# Side-chain requirements of a minibinder against endoribonuclease YbeY

The target was YbeY, a bacterial endoribonuclease involved in ribosomal RNA maturation. The modelled site lay along a helix near its C terminus and extended to neighbouring loops and the end of an earlier helix.

Target sequence: MSSKAKAKAKAKAKAKAGKVLIENRQKQVRLDRVSLRRDVRNALELLGMRGRELSLLFVDDGGIRALNRDWLRRDRPTNVISFSLREGEFGGVNPGVLGDVAVSVEAASREARAAGIPFEDALFSLVLHGVLHLAGYEHEGPGNEARARIMSAVQEAVFFEIRGYRLDFAL

The starting design was a 75-residue minibinder that faced this site with two helices.

Starting sequence: EERRRDAQFERLIRRVLERIEVRLRDAEARLEAIKMEGSTSSAAEELRRRLSRAVEHLRSRIRYYRSVLEELERE

Predicted complex (target, then binder):
């Protein structure tokens, strides 16, 4: 499927931007949902995922630990969890859904402090990380070094295009 | 599907690479202009050092993104 077919599909499907659904299950930080939704939509466009639906869940550290334990059977802290519906074995799963990303706002606060950047930028960075996992790029395990490098570069590129900085210190 | 994803990532990396290259050319031109002035003031020396570091950094980022493009093409 080439750019020619994509141009024709544009005329048919242009009204269908994917939804970015936001659920907030924490009270420690006020979320700017409008800006976050806009920036994530722009990121999905840059990644070629404009028509895909994404669910974002914002929790605290206790919430993310509970999700990690219940869903991934891990008893350790984590900053972000991604659930991909794309790789399910059952036909009939909605192919327009990219998946779910859960992020701890406390992790974003720690990241912001460590990197010396605004909270909103650190939060966005964690969301981007989760989105790239849903896109099928893993950086753990044997044979994943090339994917990890590509994932890092793509994340940095998307962040740069949307926020305008970080190329000079994130690496 | 993986090929379309990788093609999109390649386009994004090339777009960013082009923007970095513009910034590099600008930094190089500014550094050359300061050298042509020949000022020895502490302000001029500080600016010269900052521009030199920026040029080195941007060159490093260009090499990095080019290596990522090579990885994407090999996939």
């Amino acid at each position: 499927m080439s750019s020619k077919a994509k141009a024709k599909a544009k005329a048919k499907a242009k009204a269908k931007a994917g939804k970015v659904l936001i659920e907030n299950r924490q009270k420690q930080v006020r979320l700017d949902r409008v800006s976050l939704r806009r920036d994530v939509r722009n990121a999905l466009e840059l990644l070629g995922m404009r028509g895909r639906e994404l669910s974002l869940l914002f929790v605290d550290d206790g919430g993310i630990r509970a999700l990690n334990r219940d869903w991934l059977r891990r008893d350790r802290p984590t900053n972000v969890i991604s659930f991909s519906l794309r790789e399910g074995e059952f036909g009939g799963v909605n192919p327009g859904v990219l998946g779910d990303v859960a992020v701890s706002v406390e992790a974003a606060s720690r990241e912001a402090r460590a990197a010396g950047i605004p909270f909103e930028d650190a939060l966005f960075s964690l969301v981007l990380h989760g989105v790239l996992h849903l896109a099928g790029y893993e950086h753990e395990g044997p044979g994943n070094e090339a994917r990890a490098r590509i994932m890092s570069a793509v994340q940095e590129a998307v962040f740069f295009e949307i926020r305008g900085y970080r190329l000079d210190f994130a690496l | 599907e993986e090929r379309r994803r990788d093609a999109q990532f390649e386009r994004l990396i090339r777009r960013v690479l082009e923007r970095i290259e513009v910034r590099l050319r600008d930094a190089e031109a500014r550094l050359e202009a300061i050298k042509m002035e020949g000022s020895t003031s502490s302000a001029a020396e500080e600016l010269r050092r900052r521009l030199s570091r920026a040029v080195e950094h941007l060159r490093s980022r260009i090499r990095y993104y080019r290596s990522v493009l090579e990885e994407l093409e090999r996939e």

All structures and binding outcomes described here came from computational prediction, not measurement. Each mutant was made from the best design so far and compared with it. Mutations always refer to the binder, and residues of YbeY are marked as the target's.

## Contacts along the target helix

The interface after L12→I, R15→E, R23→A and Y65→I was predicted to be far less stable. On the binder's first helix, L12 had rested against target A157, whereas isoleucine met target L46 and L47. E15 gave up a salt bridge to target E161, and A23 no longer reached target F160. On the second helix, I65 lost the tyrosine's packing and its hydrogen bond to target E156. The binder shifted, plausibly because several supports along the target helix went at once.

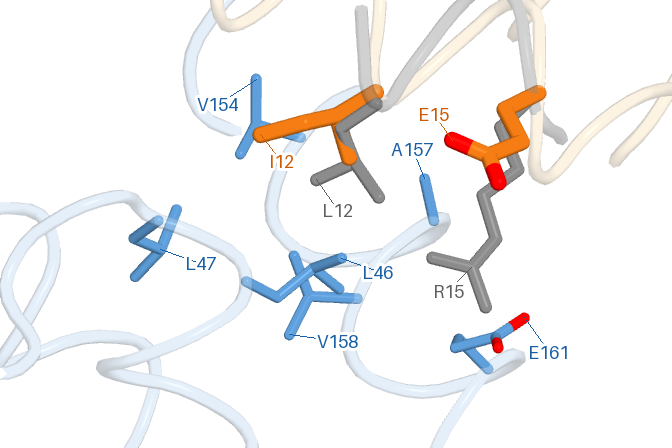
L12→I and R15→E are shown near target L46, L47, A157 and E161, with old side chains in gray, new ones in orange and target residues in blue. In every panel, a dashed line is a polar contact in that particular model; the discussion ignores those that don't recur across predictions.

The mutant carrying R5→N, V16→I, H57→V and L72→R was computed to bind much more weakly than the starting design. It could not be placed reliably, so only the former contacts offered clues. R5 and H57 had formed hydrogen bonds to the target backbone, V16 had fitted among target A157, F160 and E161, and L72 had covered target I150. Lost hydrogen bonds, crowding at position 16 or a charge on a nonpolar patch could each have contributed.

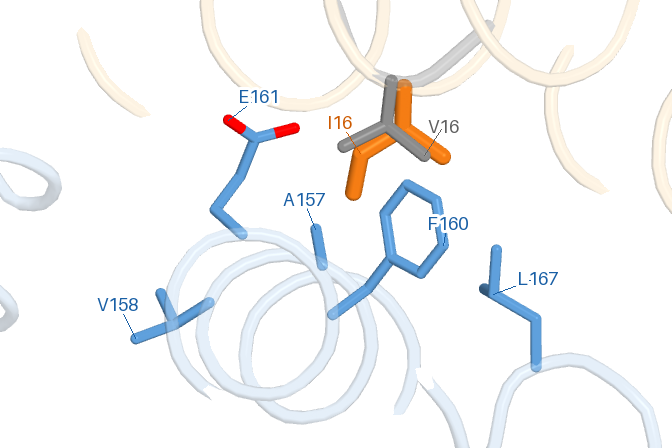
V16→I is shown laid onto the earlier design's pose, near target A157, F160 and E161.

When D6→V and H57→R were modelled, they appeared to impair binding. H57, on the second helix, had lain against target D168 and formed hydrogen bonds to the backbone of target L167 and D168. Arginine made no lasting contact despite the nearby acid, suggesting that the ring's fit mattered more than a complementary charge. V6 only grazed target Y137, and the starting design was kept.

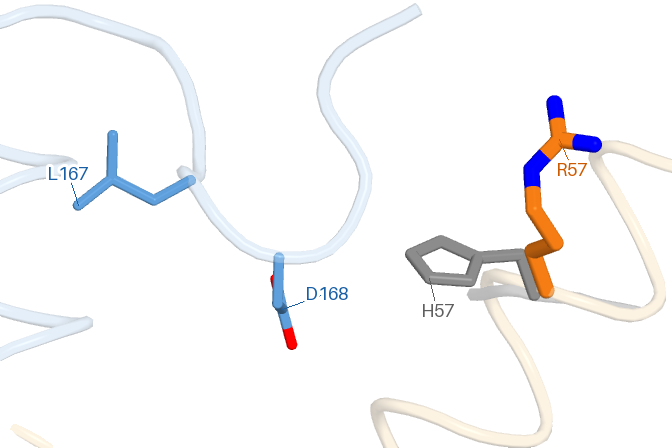
H57→R is shown beside target L167 and D168.

As for R19→K and Y64→E, the binder ended up with better predicted binding. K19 preserved the arginine's contact with target F160 and its salt bridge to target E161. Position 64 exchanged packing against target A153 for a salt bridge to target R149, which binder E71 ceased to make, and binder Y65 gained contacts with target A157. The new charge pair offered a plausible explanation, although neither mutation was tested alone. Both were carried forward.

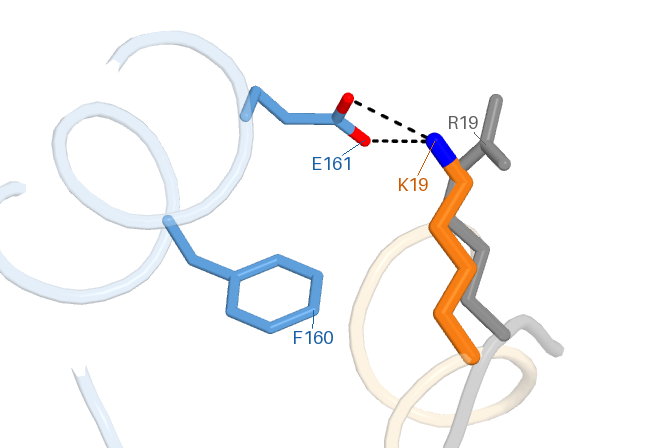
R19→K is shown beside target F160 and E161.

## The hydrophobic patch and its acidic neighbours

Given F9→L, R53→S, R61→E and L72→V, predicted binding dropped sharply, and no dependable complex emerged. In the best design so far, F9 had contacted target M151 and V154, and L72 had contacted target I150, so smaller side chains probably covered this nonpolar surface less fully. R61→E also put an acid where arginine had paired with target E156. R53 had made no persistent contact.

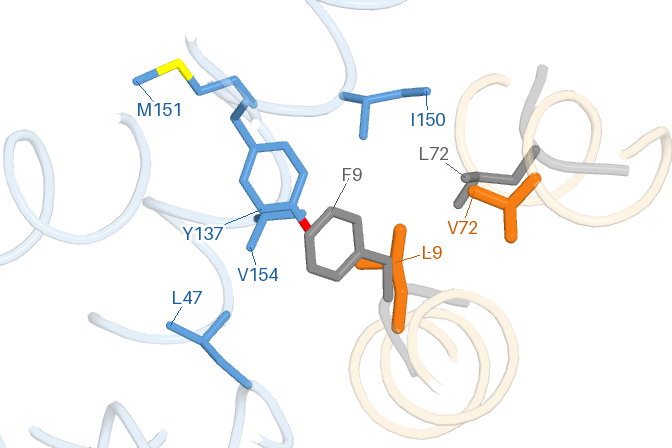
F9→L and L72→V are shown with target L47, Y137, I150, M151 and V154.

The mutant combining R15→K, R23→G, A54→L and Y65→F was predicted to be neither appreciably stronger nor weaker, and it was not kept. K15 maintained the salt bridge to target E161, G23 lost contact with target F160, and L54 stayed clear of the target. F65 still lay against target A153, E156 and A157 without the tyrosine's hydrogen bonds, suggesting that the ring mattered more than its hydroxyl.

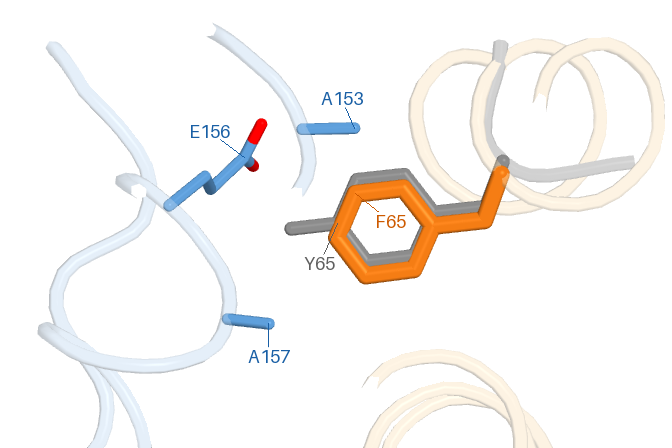
Y65→F is shown beside target A153, E156 and A157.

After D6→N, F9→Y, I20→H and E75→L, the modelled interface was plausibly more stable. Y9 kept the contact with target V154 and engaged target L47 and Y137 in place of target M151. H20 met target F160 as isoleucine had, while N6 and the terminal L75 only brushed target Y137 and I150, respectively. A ring with a polar tip may have suited the edge of this hydrophobic patch, but its contribution was not isolated. All four mutations entered the best design so far.

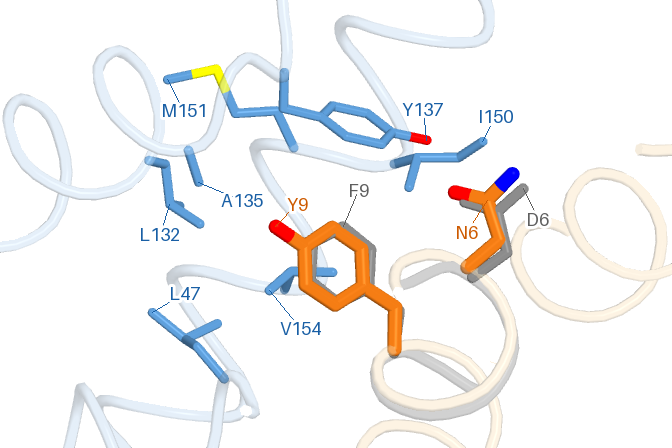
F9→Y and D6→N are shown with target L47, Y137, M151 and V154.

With Y9→W, V16→K, R30→I and E71→L, the binder was expected to bind much more weakly, and its position on the target became uncertain. Tryptophan may have been too large for the space that Y9 occupied among target L47, Y137 and V154. Lysine brought a long, charged side chain to the valine's seat by target A157 and F160. Farther out, E71 had contacted target I150, and R30 had scarcely reached target L171.

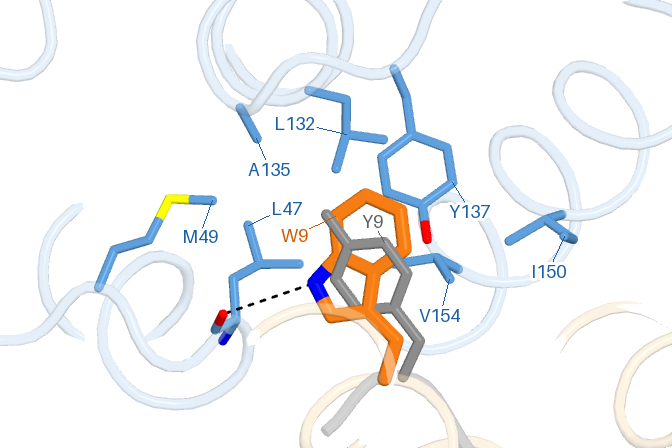
Y9→W is shown among target L47, M49, Y137 and V154.

Modelling Q8→R with I13→F indicated severely impaired binding. R8 stayed against target L47 and G48 but lost the glutamine's hydrogen bond to the backbone of target L46. F13 retained the isoleucine's contacts with target A153 and V154 and added target A157. However, binder Y9, Y65 and E71 each lost a packing contact, as might happen if the larger ring wedged the surfaces apart.

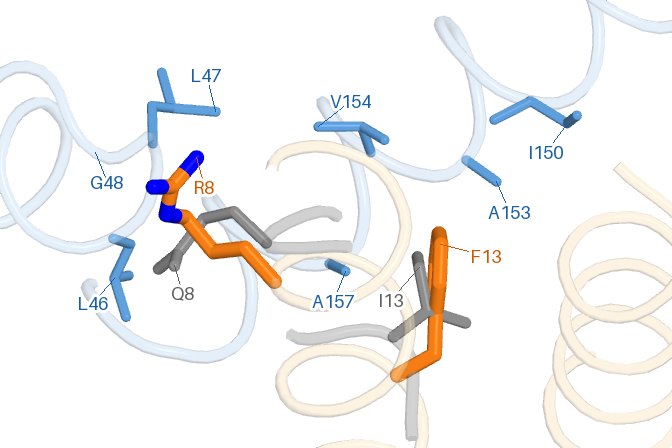
Q8→R and I13→F are shown with target L46, L47, G48, A153, V154 and A157.

## The second helix and the flanking loops

With R15→T, R30→A, R61→S and V68→A, the binder ended up binding worse in the prediction. The salt bridges from R15 to target E161 and from R61 to target E156 disappeared, as did the marginal contact of R30. A68 only skimmed target I150 and A153, which valine had covered. Binder S61, E64 and Y65 turned to target R166, with E64 leaving target R149, and these new pairings apparently did not compensate.

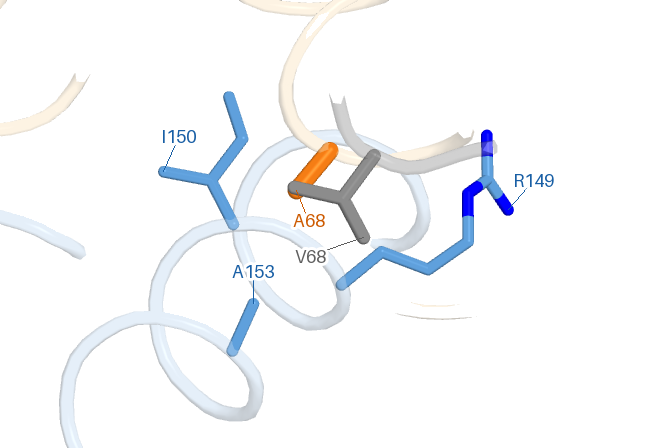
V68→A is shown beside target R149, I150 and A153.

Given Q8→H and R61→F, computed binding dropped. H8 remained against target L47 and G48 without the backbone hydrogen bond to target L46. F61 exchanged the salt bridge to target E156 for packing against target R166, D168 and F169, and binder Y65 no longer packed against target E156. Added contact with the target's tail thus seemed a poor substitute for the polar interactions lost.

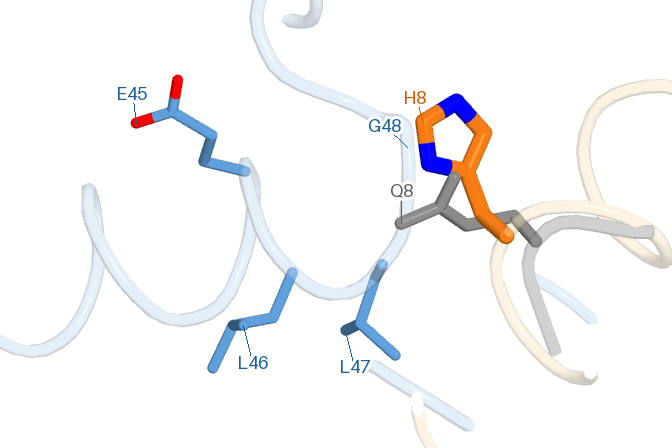
Q8→H is shown beside target E45, L46, L47 and G48.

The L51→M and V68→D mutant, built from the best design so far, was predicted to be much the weaker binder. Position 51 had no steady partner before or after. D68 formed a salt bridge to target R149 but lost the valine's contact with target I150. Binder I13 also parted from target A153 and V154, and binder R61 lost its salt bridge to target E156. Stripping water from a carboxylate at this largely nonpolar spot probably cost more than the new pairing returned.

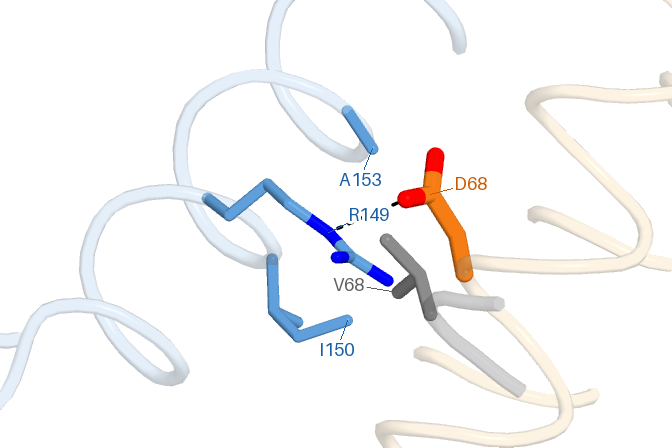
V68→D is shown beside target R149, I150 and A153.

The interface after Y9→E, R15→N, R61→K and V68→E was computed to be far less stable. Each new side chain found a polar partner: E9, K61 and E68 formed salt bridges to target R147, E156 and R149, respectively, and N15 formed a hydrogen bond to target E161. Nevertheless, the binder shifted, position 9 left target L47, and binder Q8 detached from target L46, L47 and G48. Charge pairs apparently could not replace the fit of an aromatic ring and a compact valine.

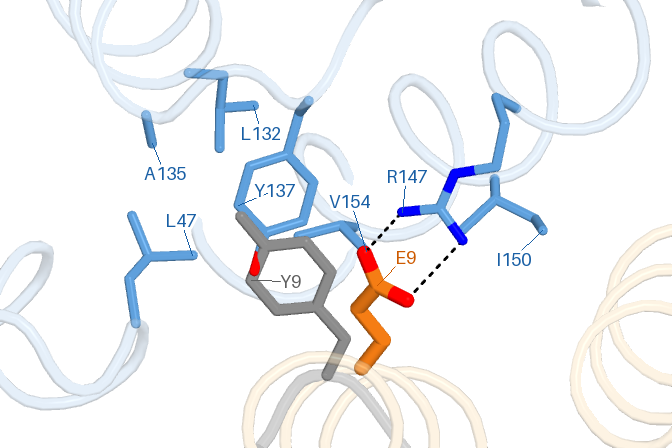
Y9→E is shown with target L47, Y137, R147 and V154.

## The polar rim

The binder carrying Q8→R and Y65→F was predicted to bind about as strongly as the best design so far, which was retained. Both positions kept their packing while losing hydrogen bonds, to the backbone of target L46 and to target E156, respectively. Neither bond therefore seemed essential. This tolerance of R8 also made I13→F the likelier cause of the earlier loss with Q8→R and I13→F.

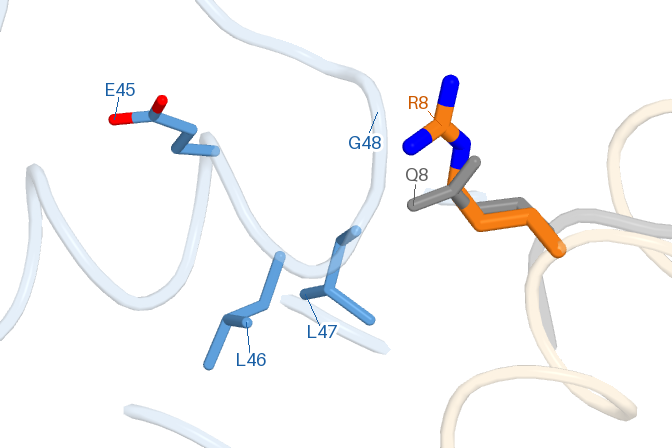
Q8→R is shown beside target E45, L46, L47 and G48.

Modelled together, Q8→R, R23→F, R61→S and V68→A appeared to impair binding. R8 again lacked the backbone hydrogen bond, and F23 kept contact with target F160 but forfeited a salt bridge to target D168. As in the other mutant containing S61 and A68, the salt bridge to target E156 vanished, packing at position 68 thinned, and binder E64 moved from target R149 to target R166. The recurrence implicated this shared pair without separating its members.

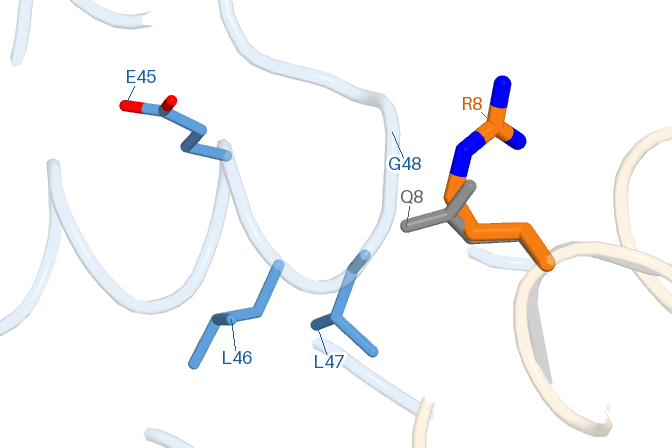
Q8→R is shown with the target segment from E45 to G48.

## The middle of the first helix

As for L12→E, R50→E, S67→F and E71→D, predicted binding ended up far worse, with no trustworthy placement of the binder. E12 introduced a charge where leucine had covered target A157, and F67 could not reproduce the serine's hydrogen bond to target R149. The shorter D71 may also have fallen short of target I150. R50 had made only glancing contact with target F169 and A170.

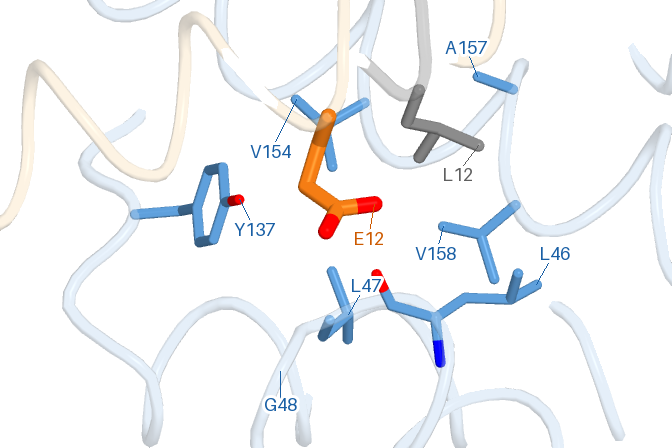
L12→E is shown among target L46, L47, V154, A157 and V158.

Given L12→Y and H20→M, modelled binding fell steeply. Y12 lay against target L46 instead of target A157, and M20 lost the histidine's contact with target F160. Neighbouring binder residues Q8 and V16 lost packing against target L47 and E161, respectively. Tyrosine may have been too bulky for the leucine's place, and a regained salt bridge between binder E71 and target R149 did not offset the losses.

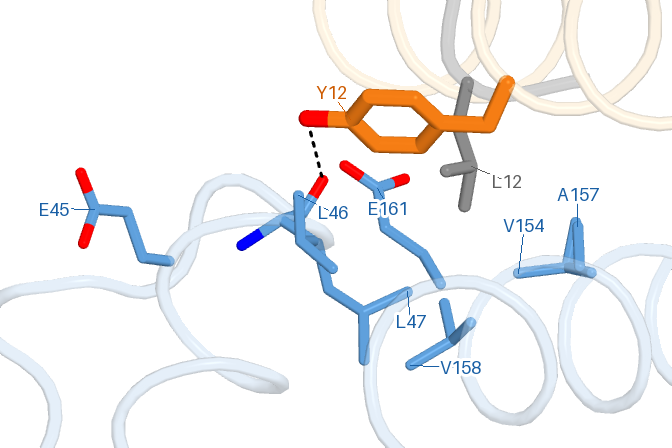
L12→Y is shown among target L46, L47, V154, A157 and E161.

## The interface as a whole

The best design overall carried D6→N, F9→Y, R19→K, I20→H, Y64→E and E75→L. It was predicted to bind better than the starting design, and its interface was modelled with confidence.

Final sequence: EERRRNAQYERLIRRVLEKHEVRLRDAEARLEAIKMEGSTSSAAEELRRRLSRAVEHLRSRIREYRSVLEELERL

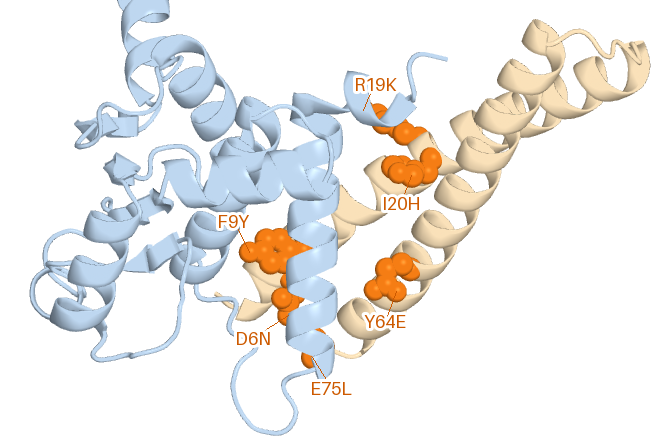
The final complex is shown with the target in pale blue, the binder in pale orange and the side chains that differ from the start as orange spheres.

Because every mutant combined mutations, preferences at single positions remained inferences. The predictions favored a closely fitted nonpolar core. On the first helix, this meant tyrosine or phenylalanine at position 9 by target L47, Y137 and V154, followed by L12, I13 and V16 along the target helix. On the second, it meant an aromatic ring at position 65, with V68 and L72 covering target A153 and I150.

Around that core, the predictions favored arginine or lysine at positions 15 and 19 facing target E161, arginine at 61 facing target E156, glutamate at 64 facing target R149, and histidine at 57 beside the target's tail. Positions 8 and 23 allowed some variation. The predictions disfavored extra bulk at positions 12 and 13, tryptophan at 9, smaller side chains at 9 and 68, and above all charges at 9, 12, 16 or 68, even where a new salt bridge formed.